Client: What chemical problem does this site on bacterial methylmalonyl-CoA epimerase pose for an 88-residue minibinder?

Target: MFKGIDHVSIAVENLEEAVALYVERFGACIKHREFIEKDGVEVATVDIGGMCIELVEGKRSDSPIRKFVEKRGPGIHHIAFEVDDIEAALASLEAASIQLIDKKPRAGKEGSLVAFVHPASTQKILYEIVQKNPTAR

Starting binder: GNAVATEEEKARARELLRESYAFTEEQAERAVKNHPDVAKALAQVPDKIAKIGDGRFVLGAIIDLLEDVLENDDPKELYEFLANYLKN

Predicted starting complex, target first:
Amino acid sequence: MFKGIDHVSIAVENLEEAVALYVERFGACIKHREFIEKDGVEVATVDIGGMCIELVEGKRSDSPIRKFVEKRGPGIHHIAFEVDDIEAALASLEAASIQLIDKKPRAGKEGSLVAFVHPASTQKILYEIVQKNPTAR
Amino acid sequence: GNAVATEEEKARARELLRESYAFTEEQAERAVKNHPDVAKALAQVPDKIAKIGDGRFVLGAIIDLLEDVLENDDPKELYEFLANYLKN
């Protein structure tokens, strides 16, 4: 069963401009910032009314986020749904002929399990399925 | 490059294209036959993701760049992306 949206990840061309927009105009607050060296991306996670938005800028020409922006322009990169039981969710999606990238869960952040759904069956939107650590609150 | 994809690397790439990237069996066979250097690189991606523990951004790029292979039989940008991703 799907519980709701865990987060939305948005590729942007200029992180500081995007953060300023969200903080100053949309009333968001900054929760976390990091640079992910392997992907050459800077991430600013903001919160609006309990909804987590990841703003992401590719800082190197070889970044997958730079490739995304080159192909599609800036915009929503993926939407993550939280589920109680990721194996059951994946089995249900597969039974409905939804194409999966990950047929089995992978380790995610903070002990979570994650899996990605292929956008071919979902209107070209990349979805992530997240089961949070059972001990997390 | 000079490296030639092994039959095991080609088989792994065909399986990956079908199982993770929504290629039909015919599409996967054609892509690997026409682009064995890309197949060799693609076969290494799951192990790299496992070492890093975070593939959320790279998967989207691979999907988008695979469209160039499916629609245009043009692997150049995908190969360059994969070669750089695997280098580190």

Consultant: The site mixes hydrophobic patches with charged side chains, so a binder must cover the former while giving the latter partners or access to water. Initially, binder F57 and L59 cover nonpolar surface, while binder R56, D64 and D68 pair with target E54, R72 and K71, respectively. All structures and binding effects here are computed, presumably sensible estimates rather than measurements.

Client: How does F57M fare against the starting design?

Consultant: It is predicted to diminish binding sharply. In a binder loop, F57 nestles among target D39, V41, V56, P64 and I65, whereas the mutant cannot be placed reliably. Flexible methionine is hydrophobic too, but probably cannot replace the broad ring.

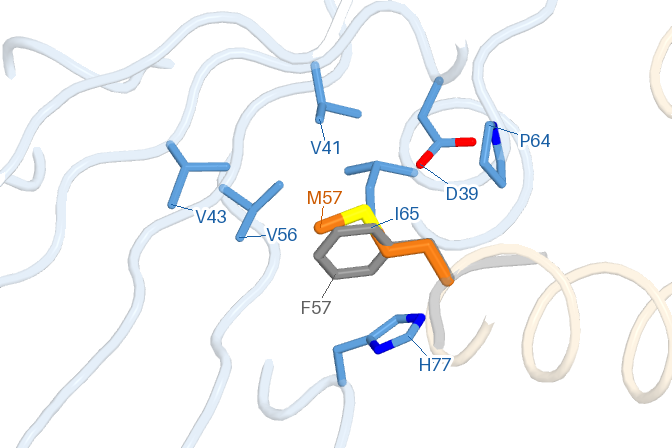
F57M near target D39, V41, V56, P64 and I65, with the old side chain gray, the new one orange and target residues blue. Dashes in these pictures mark polar contacts in a single prediction; a bond that most other predictions lack is treated as absent in the text.

Client: What about R56W+N88E?

Consultant: The pair is predicted to diminish binding greatly. Both sit in binder loops: R56 forms a salt bridge with target E54, and N88 has a backbone hydrogen bond with target K38. The mutant's placement is uncertain. Losing the charge pair is a plausible cause, but the swaps cannot be judged separately.

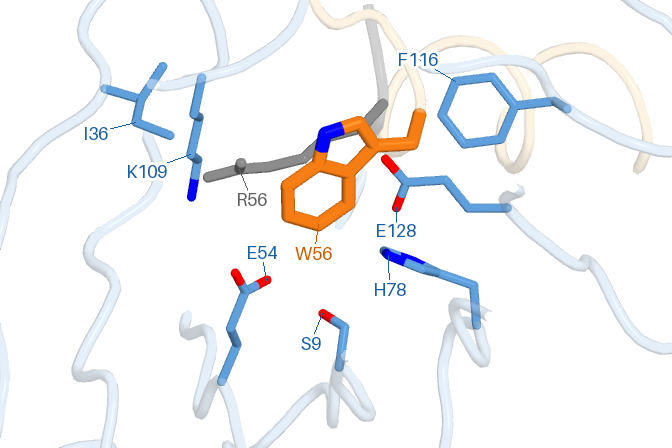
R56W beside target E54, H78, K109 and F116.

Client: And F81D, in the binder's fifth helix?

Consultant: Predicted binding is greatly diminished. Binder F81 rests against target P64 and K67, and no dependable arrangement emerges with aspartate. An acid might seem to suit the lysine, but it probably sacrifices useful nonpolar contact.

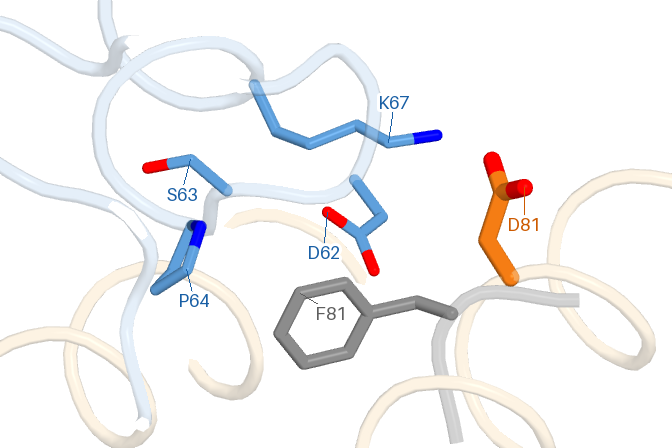
F81D beside target D62, P64 and K67.

Client: What happens with L59I+L65N in the fourth helix?

Consultant: This mutant is predicted to diminish binding. Binder L59 lies against target I101 and F116, while binder L65 only grazes target K71; their replacements' contacts are uncertain. Isoleucine branches near the backbone and asparagine is polar, and both favor helices less than leucine, so either could be responsible.

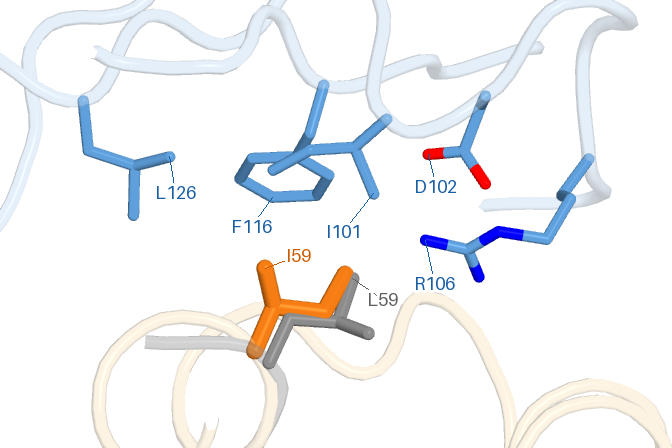
L59I near target I101, R106 and F116.

Client: How does F81R do?

Consultant: It is expected to diminish binding severely. The ring that meets target P64 and K67 is gone, and the complex has no trustworthy geometry. Since both charges fare badly, binder position 81 probably needs hydrophobic bulk.

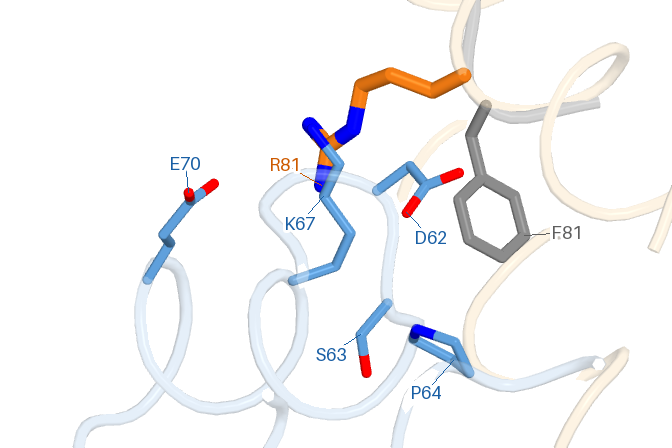
F81R, laid onto the earlier design's pose, near target P64, K67 and E70.

Client: What does L59F do?

Consultant: Predicted binding is essentially unchanged. Phenylalanine keeps leucine's contacts with target I101 and F116 and also reaches target R106. There seems to be room for a ring but little reward, so the starting design remains the running best.

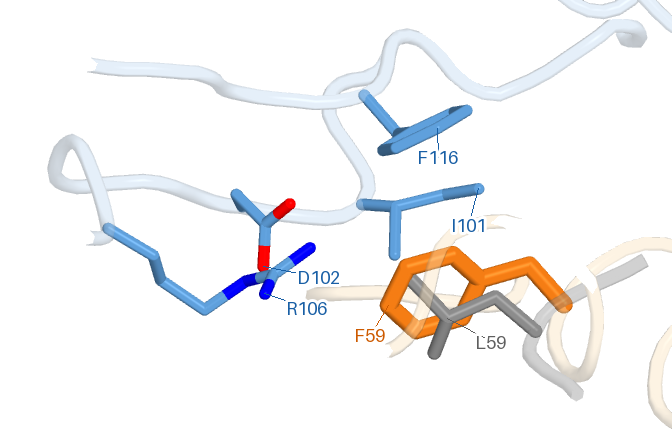
L59F beside target I101, R106 and F116.

Client: And G60M, next door in the fourth helix?

Consultant: That swap is predicted to boost binding greatly. Glycine hardly reaches target L126, whereas methionine fits against target F68, R72, P119 and L126. It probably fills vacant, largely nonpolar space and may also steady the helix. Binder I63 loses contact with target I101, but binder A61 and D64 gain contacts with target K67 and K71. This mutant becomes the running best.

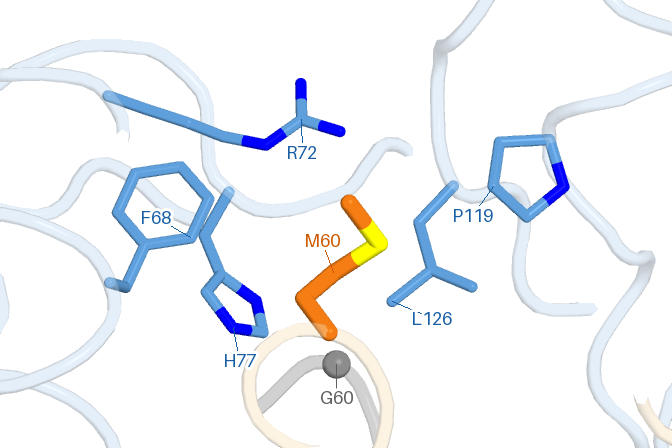
G60M among target F68, R72, P119 and L126.

Client: With M60 in place, what about L59Y?

Consultant: It leaves predicted binding about level. Tyrosine retains the contacts with target I101 and F116 and adds a hydrogen bond to target D102. That bond may only repay the cost of taking polar groups out of water. The running best keeps leucine.

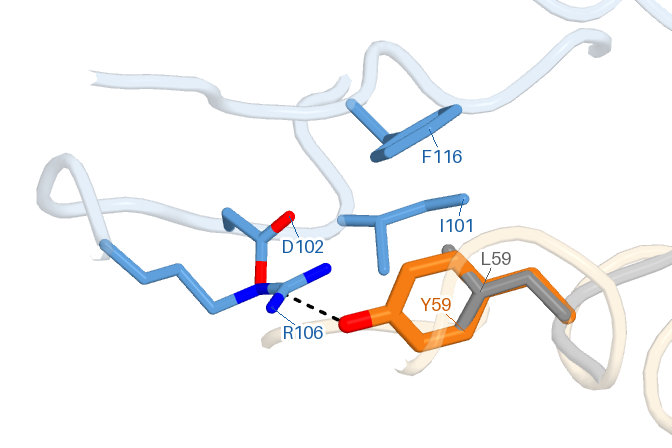
L59Y beside target I101, D102 and F116.

Client: How does L65I compare?

Consultant: It is predicted to diminish binding steeply. In the running best, binder L65 leans on target K67, but isoleucine makes no lasting contact. Although new contacts appear elsewhere, binder S20 loses its hydrogen bond and packing with target I101. The altered branching may disturb how the binder sits.

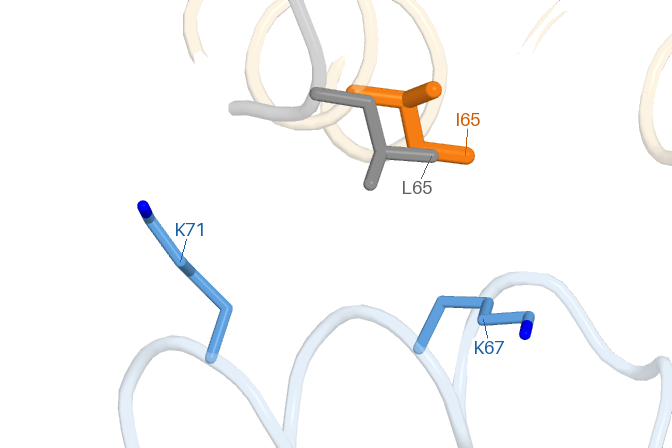
L65I near target K67 and K71.

Client: What comes of R56Y+I63Y?

Consultant: Binding is predicted to diminish drastically. Binder R56 pairs with target E54 and touches target H78 and F116, while I63, in the binder's fourth helix, meets target H118 and P119. The mutant has no reliable placement. Lost charge, crowding or both could explain it.

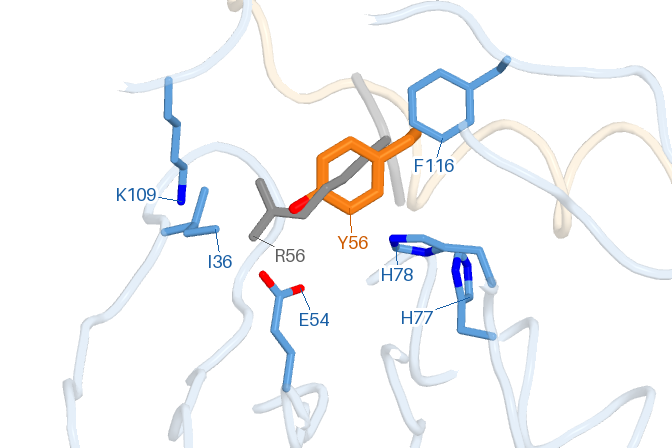
R56Y near target E54, H78 and F116.

Client: And L59P+L65G?

Consultant: Together they are predicted to diminish binding heavily. Binder position 59 gives up target I101 and F116 and merely brushes target P64, while position 65 leaves target K67 and skims target K71. The whole binder shifts. Proline and glycine both tend to destabilize helices, so the fourth helix probably suffers.

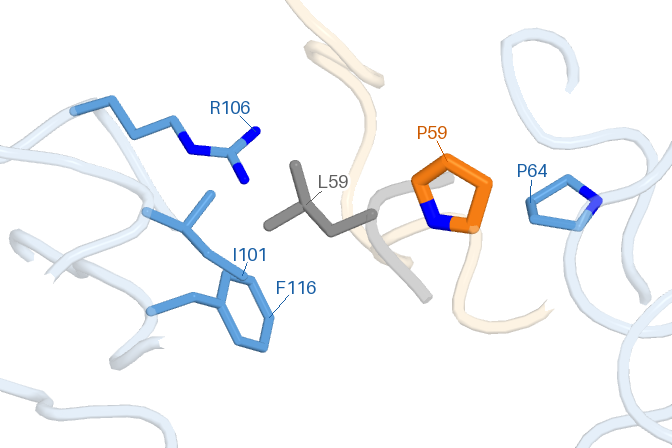
L59P with target P64, I101 and F116.

Client: What about A43V+L59Y?

Consultant: This combination is predicted to boost binding, and both swaps join the running best. Binder Y59 keeps contact with target I101 and F116 and hydrogen-bonds to target D102 and R106. Position 43, in the binder's third helix, has no stable target contact before or after. Since L59Y alone makes little difference, valine appears to contribute, perhaps through internal packing, though whether it needs the tyrosine is unknown.

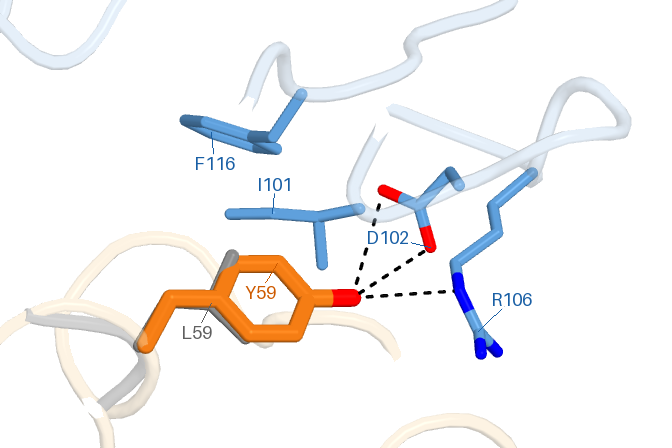
L59Y with target I101, D102, R106 and F116.

Client: From there, what does Y59V do?

Consultant: It diminishes predicted binding. Valine still touches target I101 but loses target F116 and the hydrogen bonds to target D102 and R106. It is probably too short to span this patch.

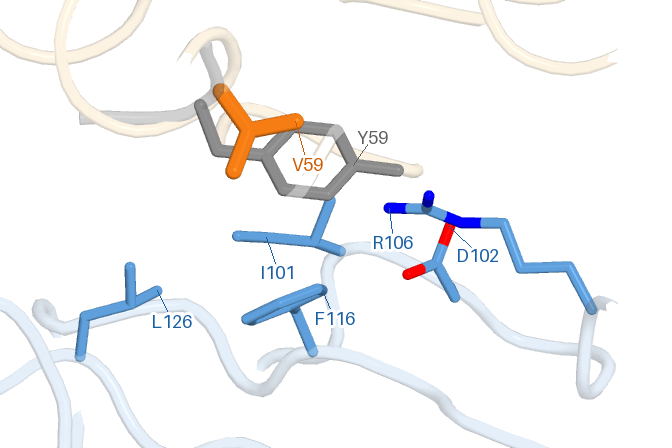
Y59V near target I101, D102, R106 and F116.

Client: How does F57S fare?

Consultant: The swap is predicted to diminish binding strongly. Serine hydrogen-bonds to target D39 and still touches target I65, but loses the ring's contacts with target V41 and V56. Taken with the methionine result, this suggests that the pocket favors aromatic bulk, which a new polar bond cannot replace.

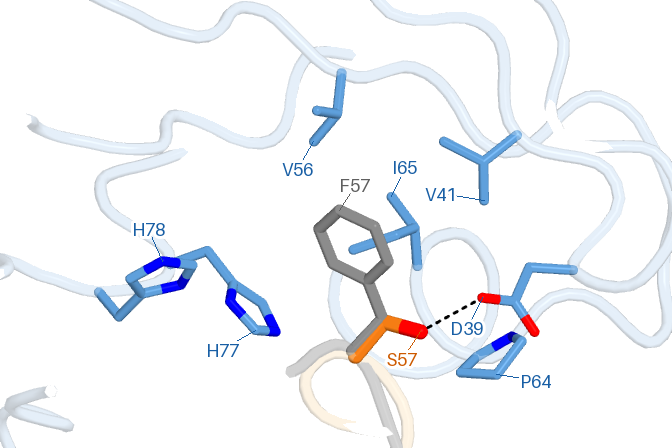
F57S among target D39, V41, V56 and I65.

Client: And E19R+Y85L, in the first and fifth helices?

Consultant: Expected binding is sharply diminished. Binder position 19 touches target K103 either way, while position 85 loses a faint contact with target D39. Arginine beside lysine may be repulsive, but the contacts change too little to explain the outcome or single out either swap.

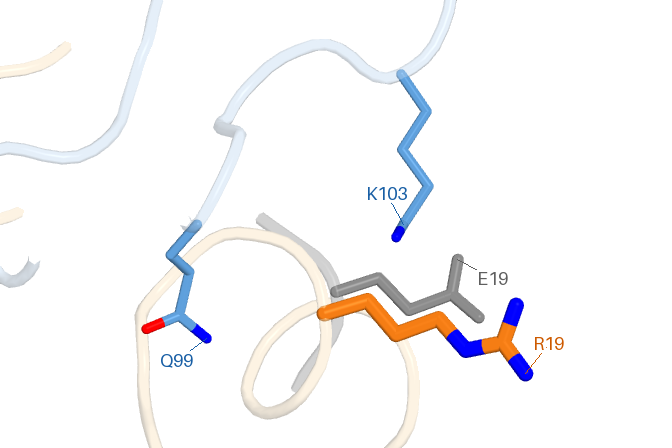
E19R beside target Q99 and K103.

Client: What about V69I+K76E, in the fourth and fifth helices?

Consultant: Binding is predicted to stay about the same. Neither binder position has a persistent target contact before or after, which may be why even a charge reversal is tolerated. Neither swap is carried forward.

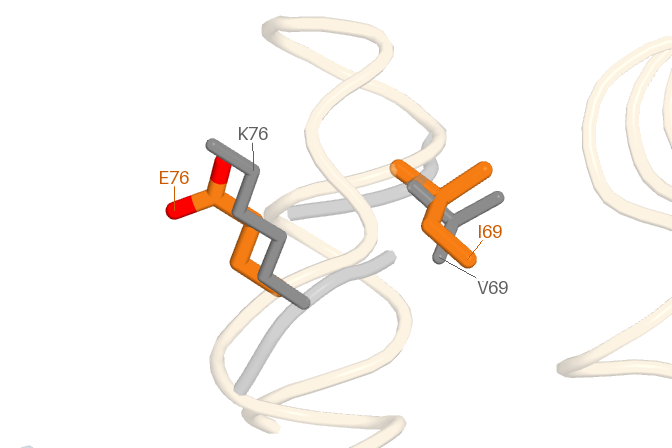
V69I+K76E, with no target residue close enough to be drawn.

Client: How does I52N do, in the third helix?

Consultant: It is predicted to boost binding and enters the running best. Asparagine lies against target K38, as isoleucine does, and binder F57 regains contact with target V43 and P64. A polar amide may suit the lysine's surroundings or let the nearby loop settle, but the local contacts do not establish why.

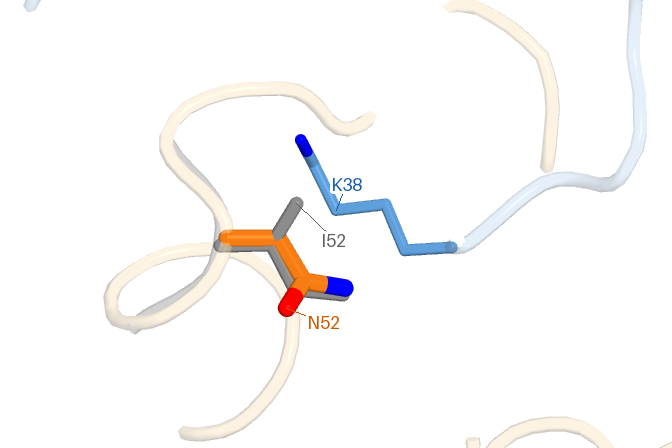
I52N beside target K38.

Client: Which design is best overall?

Consultant: The mutant carrying A43V+I52N+L59Y+G60M, a set predicted to boost binding greatly over the start, with a confidently modelled interface.

Its sequence: GNAVATEEEKARARELLRESYAFTEEQAERAVKNHPDVAKALVQVPDKIAKNGDGRFVYMAIIDLLEDVLENDDPKELYEFLANYLKN

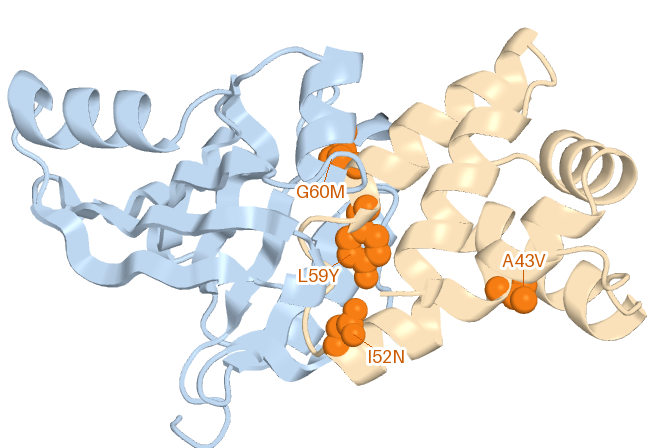
The whole final complex, with the target pale blue, the binder pale orange and the side chains of A43V+I52N+L59Y+G60M as orange spheres.

Client: So what does this target want from a binder?

Consultant: The predictions favor a well-filled hydrophobic center: an aromatic ring at binder position 57, methionine at 60 reaching toward target F68 and L126, and leucine or an aromatic residue at 59 spanning target I101 and F116. Binder L65 and F81 appear to support that center along the target helix bearing P64 and K67. Asparagine at binder position 52 is favored, as is valine at 43 alongside Y59.

The best model also keeps salt bridges from binder R56, D64, D68 and E77, and a hydrogen bond from binder S20 to the target backbone, although no mutant isolates their value. The predictions argue against removing the ring at 57, putting a charge at 81, shortening 59 or changing the branching at 65. Paired swaps add more tentative warnings against aromatic replacements for R56 and against helix breakers in the binder's fourth helix.